The target was the SseB protein N-terminal domain-containing protein from Micromonosporaceae.

Target sequence: MESLTDGLPAGEAVLLVDPEWESDEEGAEPPIEAVVGVWPVGPDGTTGRFRSNPEYFPHFEESPSDPVDAMLRLALDGDTEMARLRTVLCDSTFALAMNGDGNPLVDRSPDDVLCVIVATSAPHRARVAAPDWRLTDLDQLLAVTAAEGYDALVNPGGPAPARLTVDFLRETAGGAGQDLPGPQRAVGRDGR

Starting nanobody, numbered sequentially along the chain: QVQLVESGGGLVQAGGSLRLSCAASGFTSGIYAMAWFRRAPGKEREFVAYIRWSDGSTEYTDSVKGRFTISRDHAKNTVSLQMNSLRPEDTAVYYCAKIGEPGGIYLFYWGQGTRVTVSA

Predicted complex (target, then binder):
């Protein structure tokens, strides 16, 4: 916990907590292994750059494997702010499925849109039949989607699959994941 | 608890009708669209019908146009699929899907499915 908040004012961070973790009593602080990462919060309430927690461990069967997986599950339930999701994406690595000849694997989303396929962790890769994978950051993923004219389908077959449009990726990579737009209220106390 | 609950499946004679319903509950996020998919025995899941939640615009796969009608009820967060002039090839498990769209991403949730059997 301390290394995640180094250089932050005391009490000015929001924790991303494993959605499957349940406290025994209200207000209980989550164990470090249940913390997926943190956001610093500026004096005006703006969300800063996400910091992932390398000590995070998915303790429960349905625990998210990584910060993107966690954020998509929260988004599915309506429990996240888009600015926070964007900061997590900016700090993430994506495994891009490849078809074995140096080209990305393309498949249809559940809403019938052609997409390149990405996975955020080994369990998510395991659900995709692909002969090869290439690690990308967000800028590299944007370059692929823009060049191909396809959206990105994240974690297909998982509990919270998502289609990310090229425009969304462009906005997120272009700095729209900074602290600029909208009211960015923390959803309560740290660890909740 | 987030849930999509399908109902209305069953056994019907060719030329008959069925009405499927799907109710979305437990979601705090809005609905961008709802859709029906189906999986026939031995086949992959295929798109059937789609309705945009905001304006009611619809889309259908060619094989059901003129026979199936998708509709929505905003008050109950329910989508329905009226299936008329049913044929044996319409036999499948029918799945409801919710599509949410917070800010340029599309999130997908699936129901458990309801079985439709059309006898010759």
């Amino acid at each position: 916990m301390e290394s995640l908040t180094d250089g932050l004012p005391a009490g000015e961070a929001v924790l991303l907590v494993d959605p499957e973790w349940e406290s025994d009593e209200e207000g209980a602080e989550p164990p470090i292994e249940a913390v997926v990462g943190v956001w610093p919060v500026g004096p005006d309430g703006t969300t800063g750059r996400f910091r992932s927690n390398p000590e995070y461990f998915p303790h429960f069967e349905e625990s998210p494997s990584d910060p993107v997986d966690a954020m998509l599950r929260l988004a599915l339930d309506g429990d996240t702010e888009m600015a926070r999701l964007r900061t997590v994406l900016c700090d993430s690595t994506f495994a891009l499925a490849m078809n074995g000849d140096g080209n990305p694997l393309v498949d249809r989303s559940p809403d019938d849109v052609l997409c390149v396929i990405v996975a955020t962790s080994a369990p998510h890769r395991a659900r995709v039949a692909a002969p090869d994978w290439r690690l990308t950051d967000l800028d590299q993923l944007l370059a692929v989607t823009a060049a191909e004219g396809y959206d990105a389908l994240v974690n297909p077959g998982g509990p919270a699959p998502a289609r990310l449009t090229v425009d969304f990726l462009r906005e997120t990579a272009g700095g729209a994941g900074q602290d600029l737009p909208g009211p960015q209220r923390a959803v309560g106390r740290d660890g909740r | 608890q987030v849930q999509l609950v399908e109902s209305g499946g069953g056994l019907v004679q060719a030329g008959g009708s069925l009405r499927l319903s799907c109710a979305a509950s437990g979601f705090t996020s809005g609905i961008y669209a709802m859709a029906w998919f189906r999986r026939a025995p031995g086949k992959e899941r295929e798109f059937v019908a789609y309705i945009r939640w905001s304006d009611g615009s619809t889309e259908y796969t060619d094989s059901v146009k003129g026979r199936f009608t998708i509709s929505r009820d905003h008050a109950k967060n329910t989508v329905s699929l009226q299936m008329n002039s049913l044929r044996p090839e319409d036999t499948a498990v029918y799945y409801c899907a919710k599509i949410g769209e917070p800010g340029g991403i599309y999130l997908f949730y699936w129901g458990q499915g309801t079985r439709v059997t059309v006898s010759a």

All structures and binding effects described here were computed, not measured.

The first mutant combined P102N and L107Y in the binder's CDR3 loop. Pro102 had rested on target Met82, and Leu107 on target Ala75, Leu76 and Ala162. This variant was predicted to engage the target more strongly than the starting design, and it became the parent. Asn102 kept the Met82 contact and hydrogen-bonded to the Ala75 backbone, while Tyr107 lay against target Leu72, Leu76 and Ala162 and bonded to the Leu72 backbone. The new bonds or the larger ring may have helped, but the replacements were not separated.

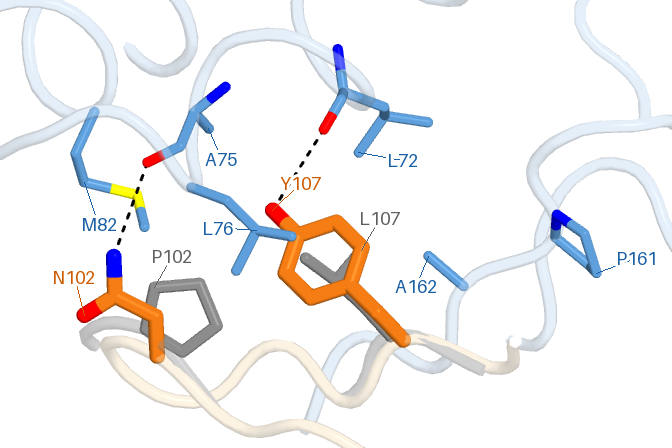
P102N and L107Y near target Leu72, Ala75, Leu76 and Met82, with old side chains gray, new ones orange and target residues blue. Each close-up shows one of several predicted models, with close polar atoms joined by dashes; some don't hold up in repeat predictions, and the text doesn't count them.

Y107F removed the hydroxyl from the tyrosine that had bonded to the backbone of target Leu72. Predicted affinity was about the same, and the parent was kept. Phe107 touched target Ala75, Leu76 and Ala162. Binder Asn102 lost its bond to Ala75, while binder Tyr109 gained one to the Leu76 backbone. The hydroxyl therefore seemed dispensable on this nonpolar patch.

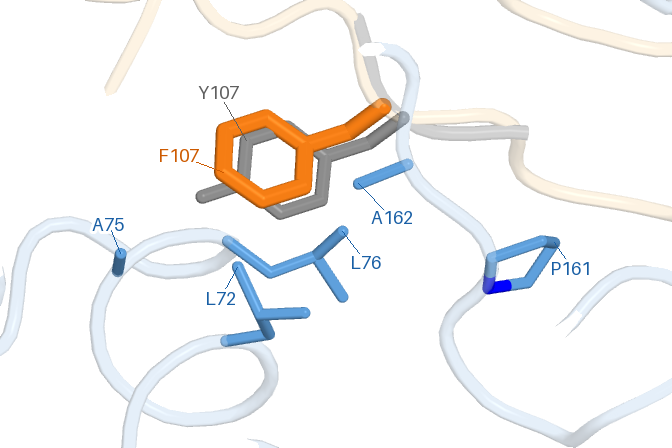
Y107F beside target Leu72, Ala75, Leu76 and Ala162.

G104T added a side chain at a CDR3 glycine whose backbone had hydrogen-bonded to target Thr165. With threonine swapped in, the nanobody ended up a far weaker binder in the prediction. No reliable bound structure emerged. A branched residue may have crowded the site or disfavored a backbone shape that glycine adopts easily.

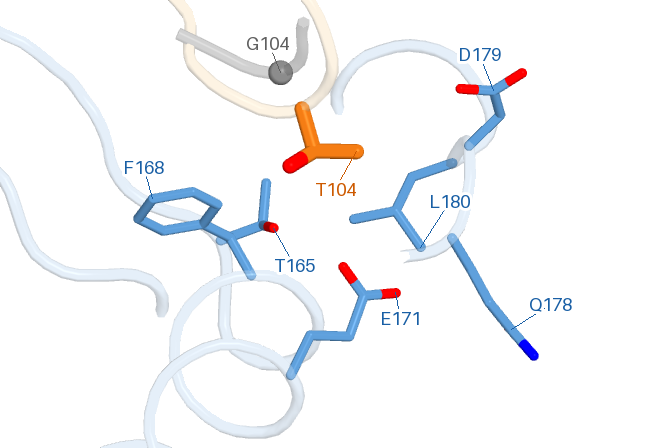
G104T beside target Thr165, Phe168 and Glu171.

The next mutant paired G104D with Y107L. Gly104 had bonded to target Thr165, and Tyr107 had touched target Leu72, Leu76 and Ala162. The computed verdict was impaired binding. Asp104 kept the backbone bonds and leaned on target Thr165 and Phe168, but its negative charge sat near target Asp167 and Glu171. Leu107 reached only Leu76, and binder Asn102 moved its bond from Ala75 to Leu76. Charge repulsion, reduced packing or both could have been responsible.

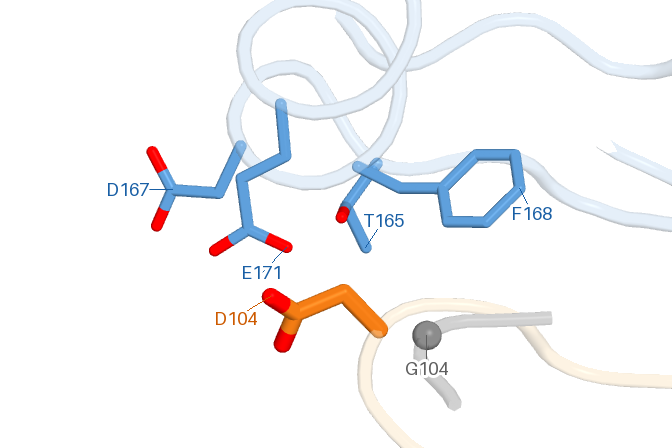
G104D among target Thr165, Asp167, Phe168 and Glu171.

Y106V replaced a CDR3 tyrosine that had lain across target Arg163 and Thr165, its backbone paired with that of Arg163. With valine there, predicted affinity fell. Val106 preserved both interactions with Arg163 but lost Thr165, probably because it was too short to span the two residues.

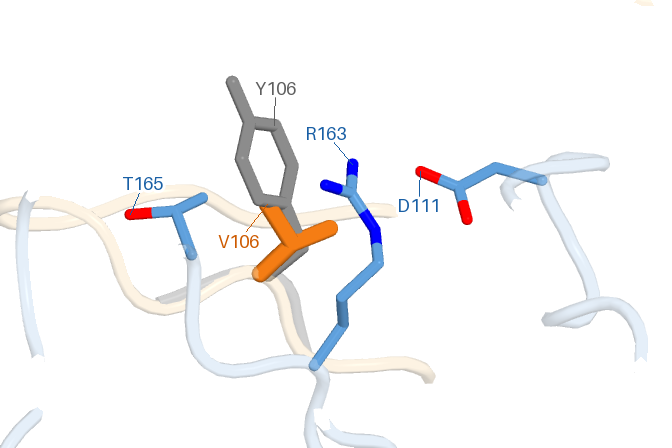
Y106V beside target Asp111, Arg163 and Thr165.

N102V and Y106Q came together. Asn102 had contacted target Ala75 and Met82, and Tyr106 target Arg163 and Thr165. The parent was predicted to be by far the better binder. The mutant could not be placed on the target with confidence, so there were no contacts to show which replacement mattered.

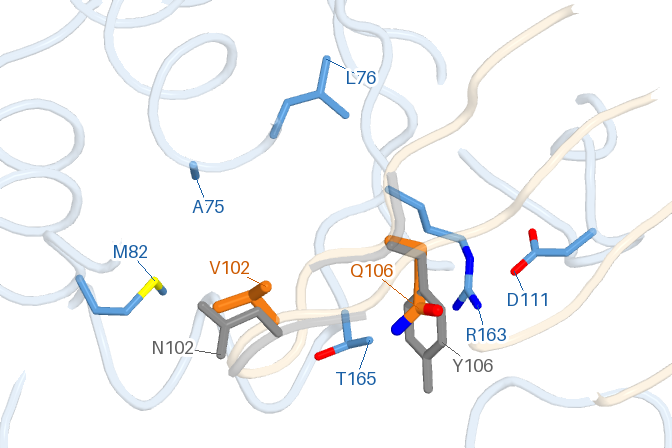
N102V and Y106Q with target Ala75, Met82, Arg163 and Thr165.

F108Y added a hydroxyl to a CDR3 ring that had nestled among target Pro110, Asp111, Pro161, Ala162 and Arg163. In the model, this variant bound more strongly, and it became the new parent. Tyr108 kept that packing, hydrogen-bonded to Asp111 and Arg163, and paired its backbone with that of Pro161. The hydroxyl probably suited the site's charged edge. This apparently outweighed losses elsewhere: binder Asn102 and Tyr107 gave up their bonds to the target backbone, and Tyr107 left Ala162.

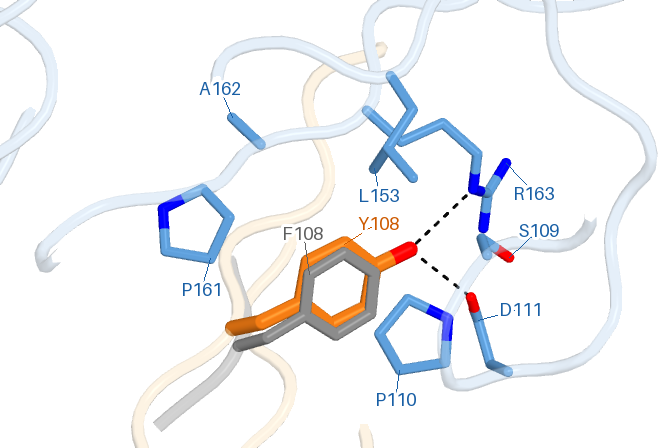
F108Y among target Pro110, Asp111, Pro161 and Arg163.

Y108D put a short acid in place of the tyrosine that had bonded to target Asp111 and Arg163. Predicted affinity was greatly diminished, and the bound arrangement was uncertain. Aspartate likely forfeited the ring's packing while bringing a like charge toward Asp111.

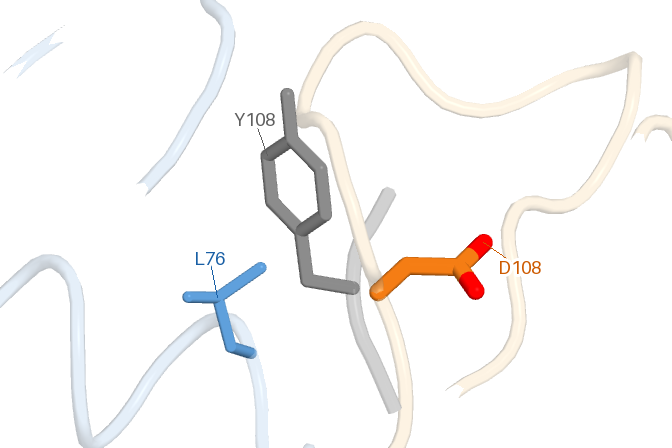
Y108D near target Leu76, with the old binder laid onto the new pose.

Y106Q was then made alone, removing the ring that had covered target Arg163 and Thr165. The swap left a much weaker predicted binder. Gln106 kept its backbone bond and packing with Arg163 but missed Thr165. A flexible, polar chain was presumably a poor substitute for a flat ring, although the contacts, which resembled valine's, did not explain the size of the drop.

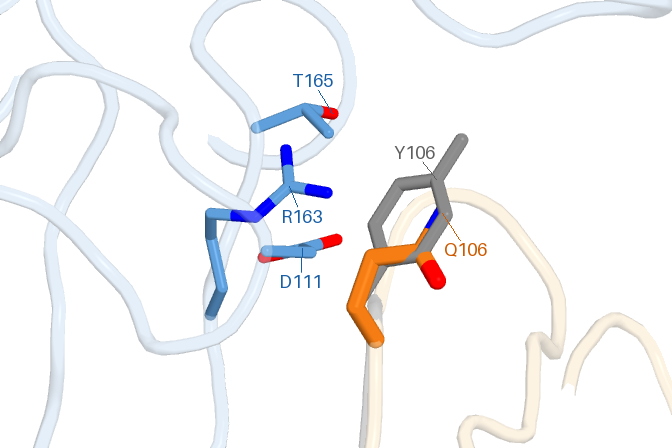
Y106Q beside target Asp111, Arg163 and Thr165.

T28F changed a CDR1 threonine that had bonded to the backbone of target Asp77 in the starting design but had no consistent contact in the parent. The computed verdict was essentially no change, and the replacement was not kept. Phe28 found no lasting partner either, suggesting that this position contributed little.

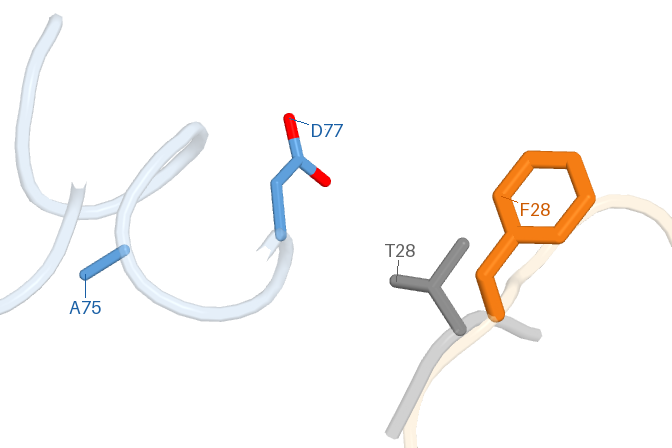
T28F near target Ala75 and Asp77.

Y108S left a hydroxyl but removed the ring that had sat among target Pro110, Asp111 and Pro161 through Arg163. With serine, the binder's expected affinity fell. Ser108 retained only the Pro110 contact and the backbone bond to Pro161. The nanobody shifted, bringing its Tyr50 onto Asp111, its Ile99 onto Pro110 and its Tyr109 into a bond with the target Leu76 backbone. These contacts apparently could not make up for the ring.

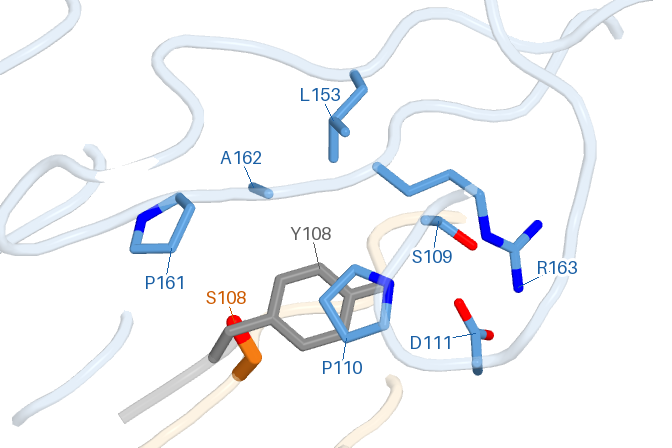
Y108S among target Pro110, Asp111, Pro161 and Arg163.

G104L and Y108G altered both the glycine that had bonded to target Thr165 and the tyrosine that had bridged target Asp111 and Arg163. The parent far outperformed this mutant in predicted binding, and no dependable complex was obtained. Added bulk at 104 and a missing ring at 108 were both plausible causes, given the earlier single replacements.

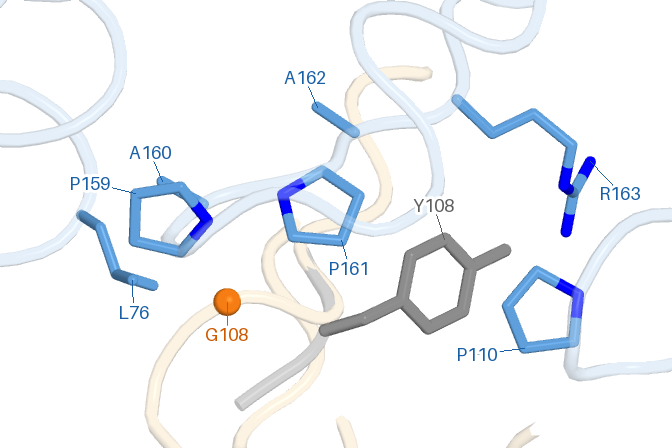
Y108G with target Pro110, Pro161, Ala162 and Arg163.

Y106F took the hydroxyl off the ring that had rested on target Arg163 and Thr165. The variant was predicted to engage the target about as strongly as the parent, which stayed in place. Phe106 reproduced the tyrosine's contacts. Together with the valine and glutamine results, this pointed to the aromatic ring as the useful feature.

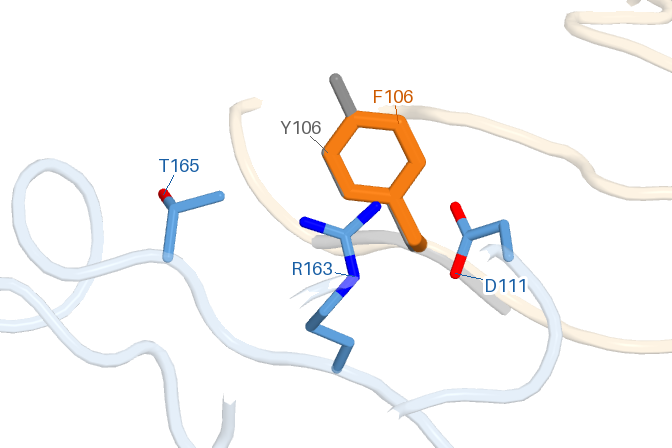
Y106F beside target Asp111, Arg163 and Thr165.

S29R introduced a long, positive side chain at a CDR1 serine that had only grazed target Asp77. Modelled affinity was roughly retained, and the parent was unchanged. Arg29 merely brushed target Leu76, Asp77, Gly78 and Asp79, perhaps too loosely to benefit from the opposite charges.

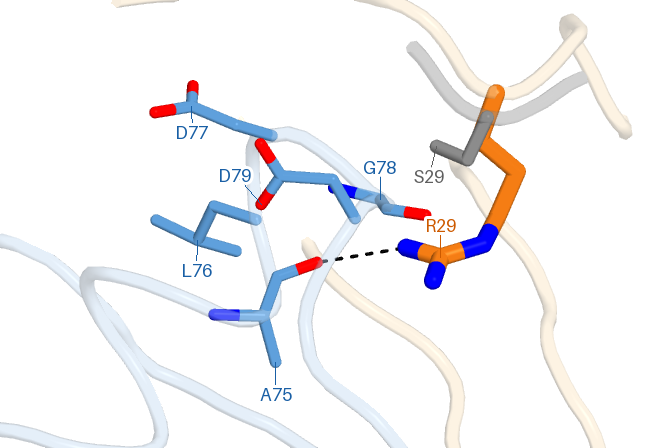
S29R near target Leu76, Asp77, Gly78 and Asp79.

Y108E substituted glutamate for the tyrosine that had packed against target Pro110 and Pro161 and bonded to target Asp111 and Arg163. The nanobody ended up a far weaker predicted binder, with no well-defined position on the target. As with aspartate, loss of the ring and repulsion from Asp111 probably outweighed any attraction to Arg163.

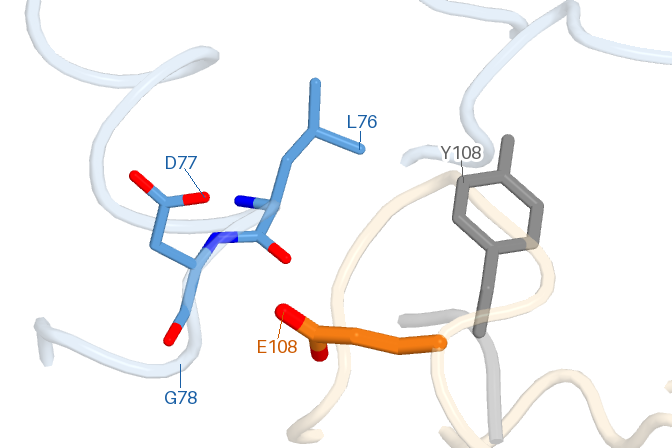
Y108E near target Leu76, Asp77 and Gly78, with the old binder laid onto the new pose.

The best design carried P102N, L107Y and F108Y. It was predicted to bind far better than the starting nanobody, with moderate confidence in the modelled interface.

Final sequence: QVQLVESGGGLVQAGGSLRLSCAASGFTSGIYAMAWFRRAPGKEREFVAYIRWSDGSTEYTDSVKGRFTISRDHAKNTVSLQMNSLRPEDTAVYYCAKIGENGGIYYYYWGQGTRVTVSA

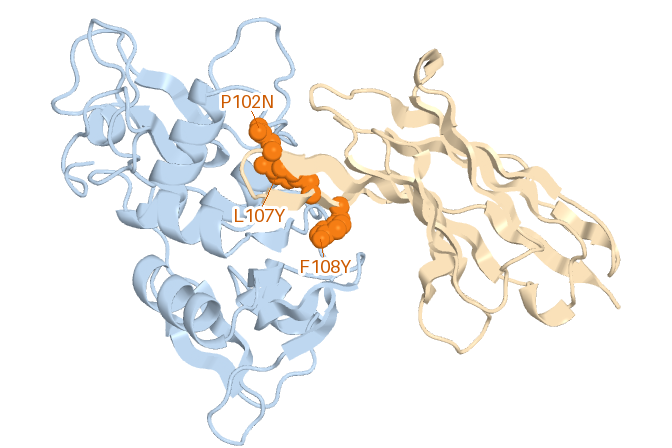
The final complex, with the target pale blue, the binder pale orange and the side chains changed by P102N, L107Y and F108Y as orange spheres.

Overall, the predictions favored a binder whose CDR3 paired its backbone with target Pro161, Arg163 and Thr165 and covered the nearby surface with rings. Tyrosine did best at binder position 108, where it both packed and hydrogen-bonded. Either tyrosine or phenylalanine served at 106, over target Arg163 and Thr165, and at 107, against target Leu76. Glycine was preferred at 104. Binder Asn102 sat on target Met82, though its own contribution was never isolated. Among binder residues left untested, Ile105 filled a hydrophobic patch of target Met82, Leu164 and Phe168, Ile99 touched target Asp111, and framework Phe37 and Trp110 met target Pro110.

The predictions argued against adding a side chain at 104, losing the ring at 106, and placing small or especially acidic residues at 108. The larger side chains tried at CDR1 positions 28 and 29 offered no predicted gain.